Design review of a minibinder against a C-type lysozyme inhibitor domain protein

The starting design is a 72-residue minibinder that lays a strand along a strand of its target, a C-type lysozyme inhibitor domain-containing protein from Alphaproteobacteria. All structures and effects described here come from a structural model and remain unverified predictions.

Target: MMRTAAACLALFALAAPAQAQTSFFLGLPISGDADRKLVRYDCEGAESFDVEYVNAAPNFLAFVPYDGQTYLMATVLSGSGARYAAANLVWWNKGTDAELYDLTQGEDAPPILTCSEHIQTP

Starting design: GSSMAPVKAELRKAPDDDNYAEIIFRVDDNPSPEELRNVFEYLKQLFKYLGVDDAELAKALKAIYEKLLKSQ

In silico complex, binder last:
């Protein structure tokens, strides 16, 4: 329901509050216990960021920050390592190394991020 | 925001069932036609990866679209 008063004020033509949003819910069945792991990555030419991995079999997910947004990615079939995909992006985790690919750049394009797991010594 | 990820997602435990997790997606109200298309392409691809069949996918996208229309 939208009710607009004709007396809008130019003095308060500032942006509306931080974006109004509509929420949706997706339920995921879990086989056994879910496991959540937060991993920090150092990437060439970019600020470090955290990826949250959620292992909630049969669903294996990664929350990957990129370009000011967090992408929820689902695992896809991979010959080596773990690949997580959403939109045109693929996050490929190979042990402690990981790469982010933009599929719109073609099969032979280098990754748009090259990262390694941040390892902090006590 | 980025046109590549027009939704924000967070995971939380379902309140009533330990065998169930809930993902909350948030989409900005009043999206432009291009933004709406990007949201739907993102969700379509993601739901396919999660194993949602075509009939369920069509129903989910229709429900999201109708909810976004009502939020205007």
């Amino acid at each position: 329901m939208m009710r607009t008063a004709a007396a809008c004020l130019a003095l308060f033509a500032l942006a509306a509050p931080a974006q109004a949003q509509t929420s949706f819910f997706l339920g995921l069945p879990i086989s056994g216990d879910a496991d959540r792991k937060l991993v920090r990555y150092d990437c060439e030419g970019a600020e470090s960021f955290d990826v949250e991995y959620v292992n909630a079999a049969p669903n294996f997910l990664a929350f990957v920050p990129y370009d000011g947004q967090t992408y929820l990615m689902a695992t896809v079939l991979s010959g080596s390592g773990a690949r997580y995909a959403a939109a045109n992006l693929v996050w490929w985790n190979k042990g402690t190394d990981a790469e982010l690919y933009d599929l719109t750049q073609g099969e032979d394009a280098p990754p748009i991020l090259t990262c390694s797991e941040h390892i902090q010594t006590p | 925001g980025s046109s590549m990820a027009p939704v924000k997602a967070e995971l939380r435990k379902a309140p009533d069932d330990d065998n169930y997790a809930e993902i909350i997606f948030r989409v900005d109200d009043n999206p432009s036609p291009e933004e709406l298309r990007n949201v739907f392409e993102y969700l379509k691809q993601l739901f396919k990866y999660l194993g949602v069949d075509d009939a369920e996918l069509a129903k989910a996208l229709k429900a999201i679209y109708e909810k976004l229309l009502k939020s205007q």

The binder's second strand pairs, backbone to backbone, with the target's Thr22, Phe24, Leu26 and Leu28. Its first strand rests on the target's Val54, Phe63 and Leu72. Its first helix reaches the target's Leu72, Val76 and Ala87, while its second helix covers Thr22 and Phe24.

The first mutant, p.Glu22Leu/p.Ile24Leu, alters the pairing strand, where Glu22 grazes the target's Phe25 and Leu26, and Ile24 rests on that same Phe25. Predicted binding is essentially unchanged, so the starting design stays. Leu22 still only skims the target and Leu24 takes over the Phe25 contact, suggesting that the extra hydrophobicity finds little to bury.

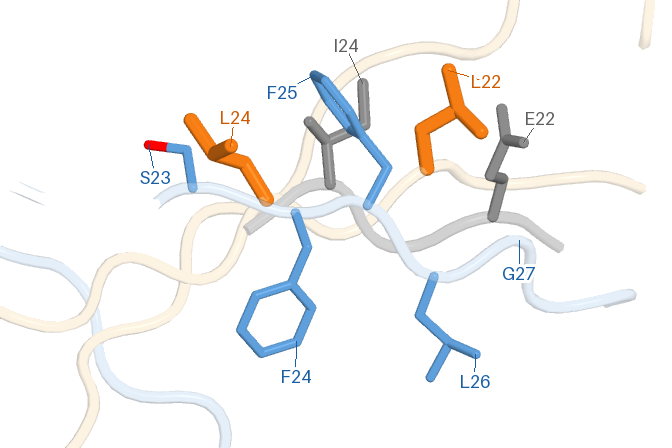
The p.Glu22Leu/p.Ile24Leu substitutions by target Phe25 and Leu26, with old side chains gray, new ones orange and target residues blue. Each close-up shows one of several predicted models, with close polar atoms joined by dashes; only those that persist from model to model count as bonds in the text.

Next, p.Leu50Tyr replaces a loop leucine that lightly touches the target's Leu26, Asn59, Leu61 and Ala74. The mutant is expected to be a weaker binder and is set aside. The model cannot place it reliably, but a rigid ring with a polar tip may fit poorly among these mostly aliphatic neighbours.

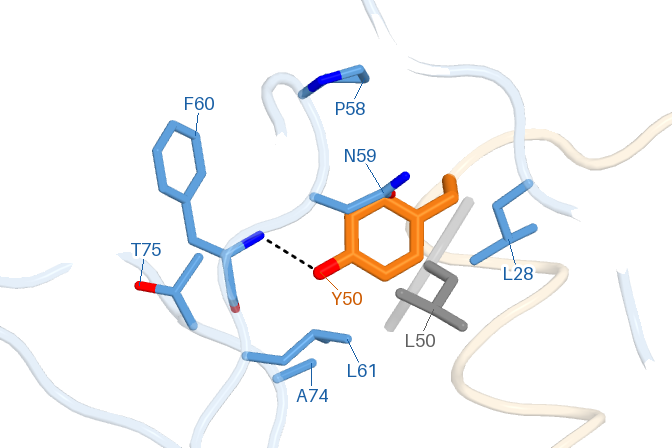
The p.Leu50Tyr substitution near target Asn59, Leu61 and Ala74.

In the first strand, p.Leu11Val shortens a side chain that sits against the target's Val54 and Phe63. It is predicted to improve binding, giving a new best design so far. Val11 keeps Phe63 and lets go of Val54. The contacts do not explain the gain, though valine's preference for strands may help.

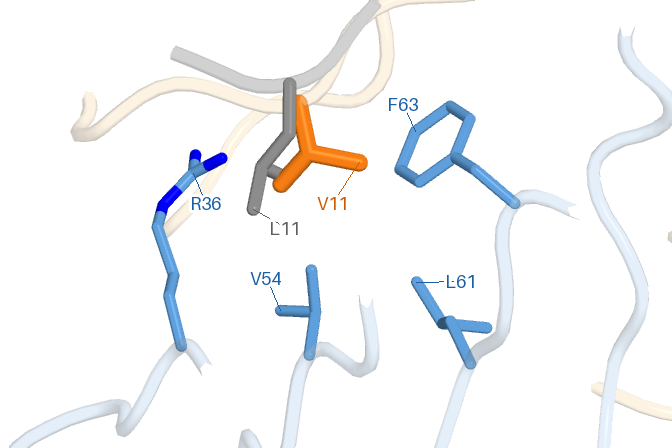
The p.Leu11Val substitution near target Val54 and Phe63.

The binder's Phe25 both pairs with the target's Phe24 backbone and leans on that residue. With p.Phe25Met, the design is expected to be a weaker binder, and the phenylalanine stays. No dependable pose emerges; a flexible methionine is perhaps a poor stand-in for a flat ring beside an aromatic partner.

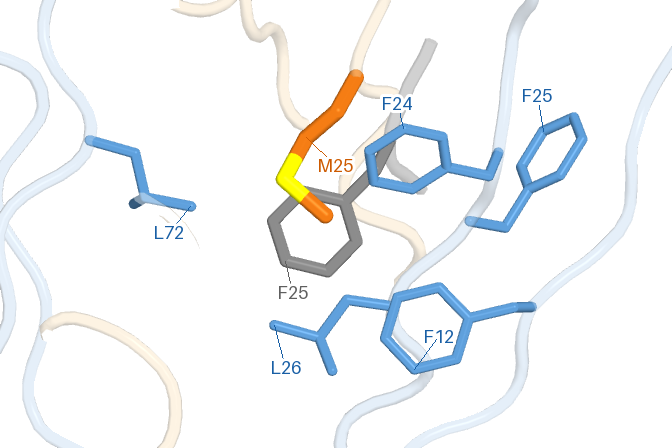
The p.Phe25Met substitution near target Phe24, Leu26 and Leu72.

The mutant p.Met4Leu/p.Gly51His changes two loops. Met4 has a backbone hydrogen bond to the target's Tyr71, and Gly51 has no lasting contact. The pair is predicted to improve binding, and both are carried forward. Leu4 now nestles against Tyr71, while His51 meets the target's Pro58 and Asn59 and forms a backbone hydrogen bond with the latter. Filling an unused spot plausibly helps, but neither substitution can be credited alone.

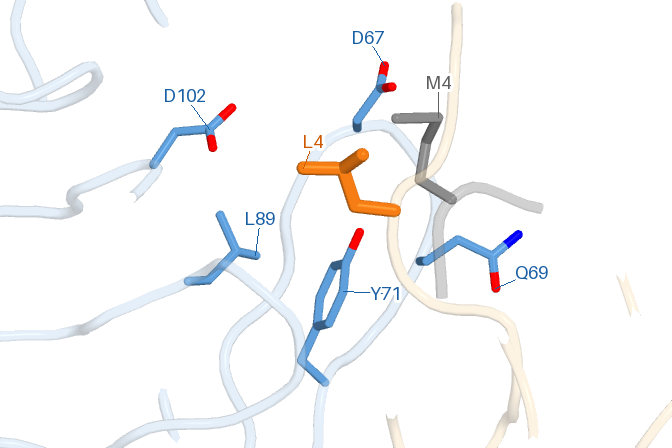
The p.Met4Leu substitution near target Asp67, Gln69 and Tyr71.

In p.Arg12Glu/p.Leu50Arg, the first-strand arginine being replaced brushes the target's Phe25 and Arg36, and the loop leucine skims a patch including Leu26, Leu28 and Leu61. This mutant is expected to be a much weaker binder and is dropped. Its pose is uncertain. A charge beside those leucines could be costly, although Glu12 may share the blame.

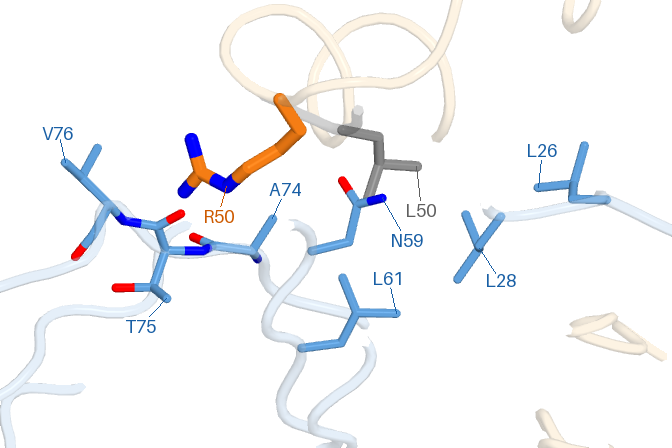
The p.Leu50Arg substitution near target Leu26, Leu28 and Leu61.

On its own, p.Arg12Tyr puts an aromatic ring in place of the arginine that brushes the target's Phe25 and Arg36. The result is expected to be a stronger binder and becomes the best design so far. Tyr12 makes only glancing contact with Arg36, so direct packing explains little. Removing a positive charge near that arginine may contribute, as may tyrosine's ease in strands.

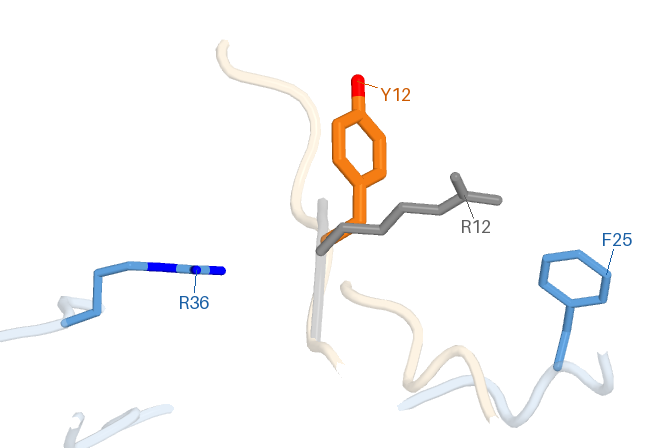
The p.Arg12Tyr substitution near target Phe25 and Arg36.

Nearby in the first strand, p.Ala9Ile enlarges a residue lying against the target's Leu72. It is predicted to impair binding severely and is not kept. Ile9 touches the same leucine and finds no new partner, which suggests that the space suits a methyl group better than a branched chain.

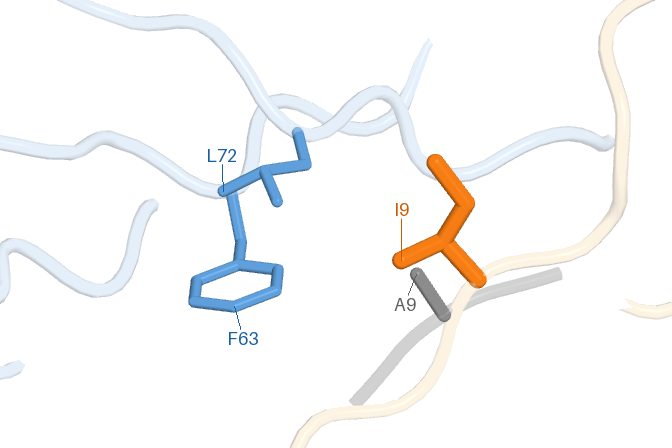
The p.Ala9Ile substitution near target Phe63 and Leu72.

On the first helix, p.Gln45Arg replaces a glutamine that rests on the target's Ala87 and hydrogen-bonds to its backbone. Predicted binding holds steady, and Gln45 remains. Arginine reproduces both interactions, so either long hydrogen-bond donor seems adequate.

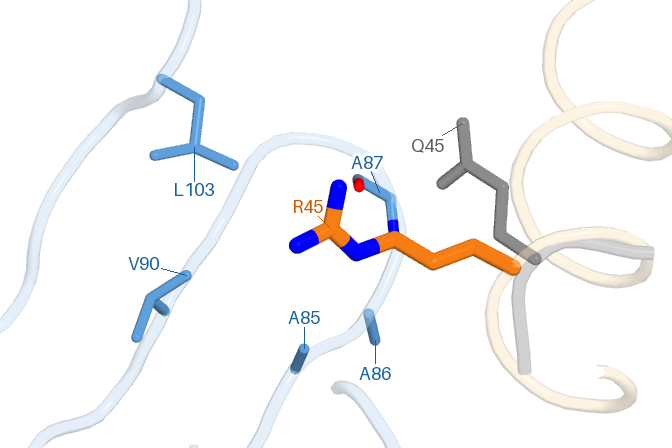
The p.Gln45Arg substitution near target Ala86 and Ala87.

The mutant p.Ala21Leu/p.Ala60Phe enlarges two alanines. Ala21, in the second strand, pairs with the target's Leu28 backbone, and Ala60, in the second helix, just reaches the target's Leu26. It is expected to bind about equally well and is not adopted. Leu21 keeps the pairing and adds packing on the target's Leu28, Ile30 and Val54, while Phe60 covers the target's Phe24 to Leu26. Contacts lost at the binder's Val11, Lys13 and Tyr20 may offset these additions.

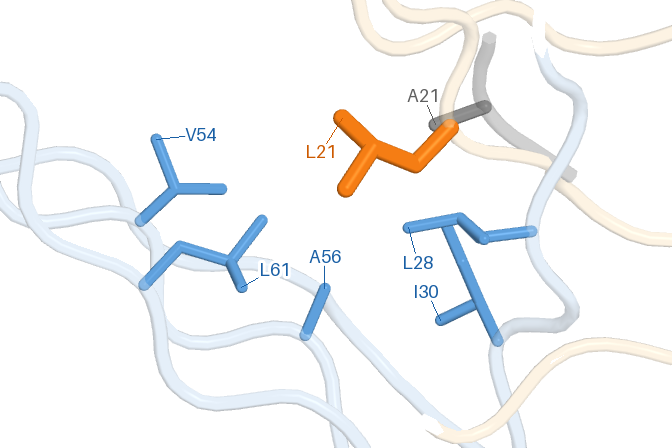
The p.Ala21Leu substitution near target Leu28, Ile30 and Val54.

Just before the second strand, p.Asn19Gly removes the side chain of a loop residue whose backbone bonds to that of the target's Ile30. This is predicted to improve binding and joins the best design so far. The bond persists, and farther away the binder's Leu4 gains the target's Tyr66 and Asp67. Glycine may let the loop turn with less strain, though the contacts do not establish this.

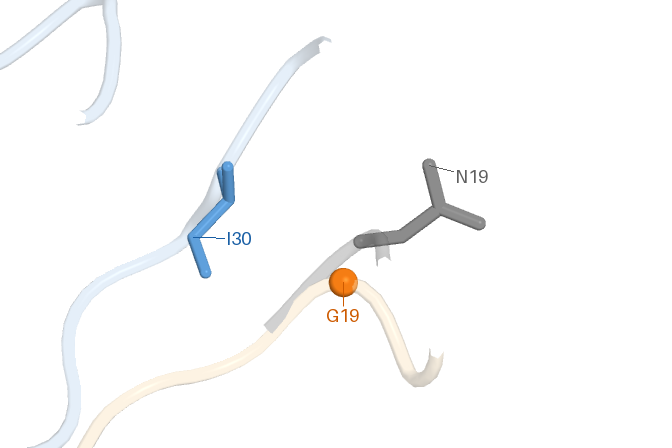
The p.Asn19Gly substitution near target Ile30.

The substitution p.Leu46Phe affects a first-helix leucine packed against the target's Leu72. The mutant is expected to be a far weaker binder, so Leu46 stays. The ring reaches the target's Leu61, Met73 and Ala74 as well as Leu72, but the binder's Leu4 and Val7 lose contacts around the target's Tyr66 to Gln69. The added bulk may shift the whole binder out of its fit.

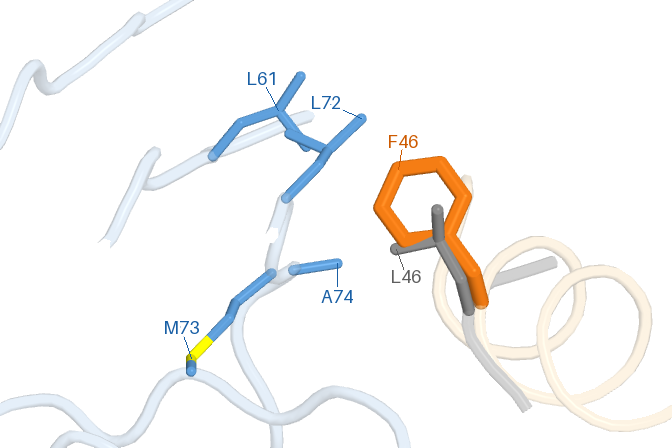
The p.Leu46Phe substitution near target Leu61, Leu72, Met73 and Ala74.

One turn along, p.Tyr49His swaps the ring that lies on the target's Val76. Binding is predicted to stay much the same, and Tyr49 is retained. Histidine lies on the same valine, apparently offering enough surface despite its smaller size.

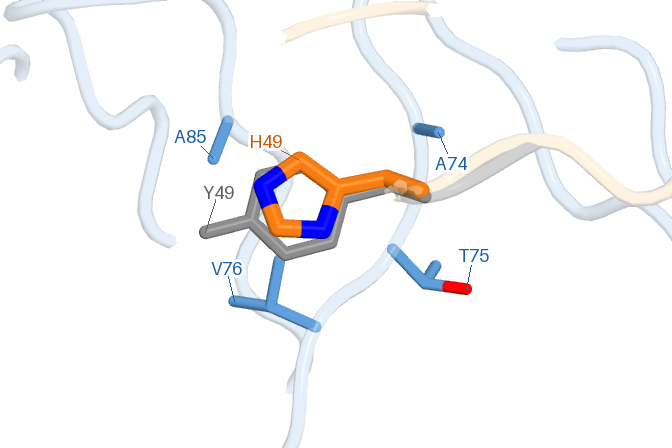
The p.Tyr49His substitution near target Val76 and Ala85.

With p.Leu50Thr, a small polar residue replaces the loop leucine that skims the target's Leu26, Leu28, Leu61 and Leu72. It is predicted to impair binding sharply and is discarded. Again the model settles on no trustworthy pose. Together with the tyrosine and arginine mutants, this suggests a need for leucine's shape and nonpolar character, whether to cover the target or to support the binder's own loop.

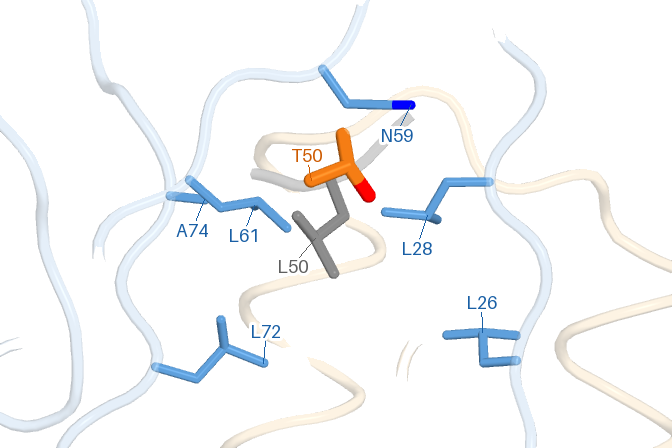
The p.Leu50Thr substitution near target Leu26, Leu28, Leu61 and Leu72.

In the pairing strand, p.Arg26Asn shortens a side chain that lies against the target's Gln21. A much weaker binder is expected, and Arg26 is kept. Asn26 hydrogen-bonds to the target's Ser23 instead, while the binder's Val7 loses its backbone bonds to the target's Gln69 and Thr70. Asparagine's low strand propensity may unsettle the sheet by more than the new bond repays.

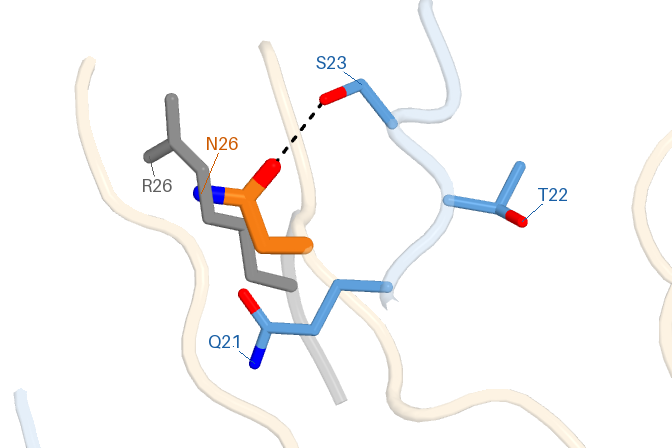
The p.Arg26Asn substitution near target Gln21 and Ser23.

The substitution p.Phe47Tyr adds a hydroxyl to a first-helix ring that presses on the target's Leu26. It is predicted to impair binding greatly and is left out. Tyr47 holds no stable contact with the target, probably because a hydroxyl is hard to accommodate in this nonpolar setting.

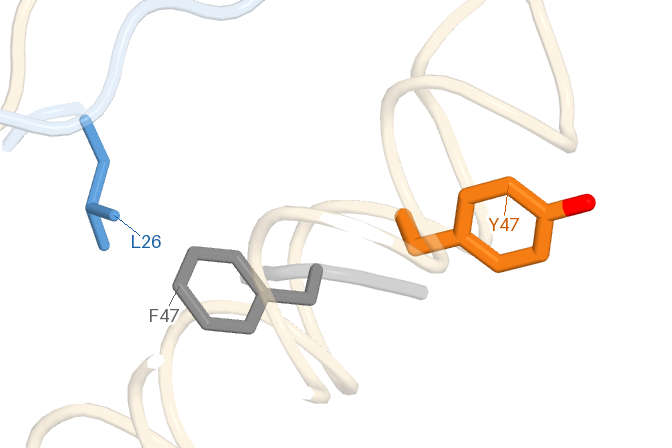
The p.Phe47Tyr substitution near target Leu26.

The best design overall carries p.Met4Leu/p.Leu11Val/p.Arg12Tyr/p.Asn19Gly/p.Gly51His. It is expected to be a much stronger binder than the starting design, and its interface is modelled with confidence.

Final design: GSSLAPVKAEVYKAPDDDGYAEIIFRVDDNPSPEELRNVFEYLKQLFKYLHVDDAELAKALKAIYEKLLKSQ

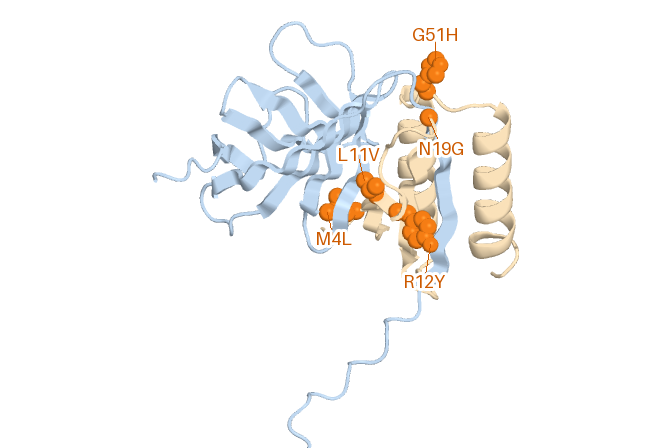
The whole final complex, with the target pale blue, the binder pale orange and side chains that differ from the start as orange spheres.

For this target, the predictions favor backbone pairing on two fronts: binder residues 19 to 29 along the target's Ala20 to Ile30, and binder Val7 and Ala9 at the target's Thr70. Around the target's Phe24, Leu26 and Leu72, they favor closely fitted nonpolar side chains, with phenylalanine at binder positions 25 and 47, leucine at 46 and 50, and alanine at 9. Toward the edges they favor valine at 11, tyrosine at 12, glycine at 19, arginine over asparagine at 26, and leucine at 4 together with histidine at 51. Position 45 accepts glutamine or arginine, and 49 accepts tyrosine or histidine. The changes to avoid are extra bulk at 9 or 46, polar groups at 47 or 50, and methionine in place of the ring at 25, even where a larger side chain would touch more of the target.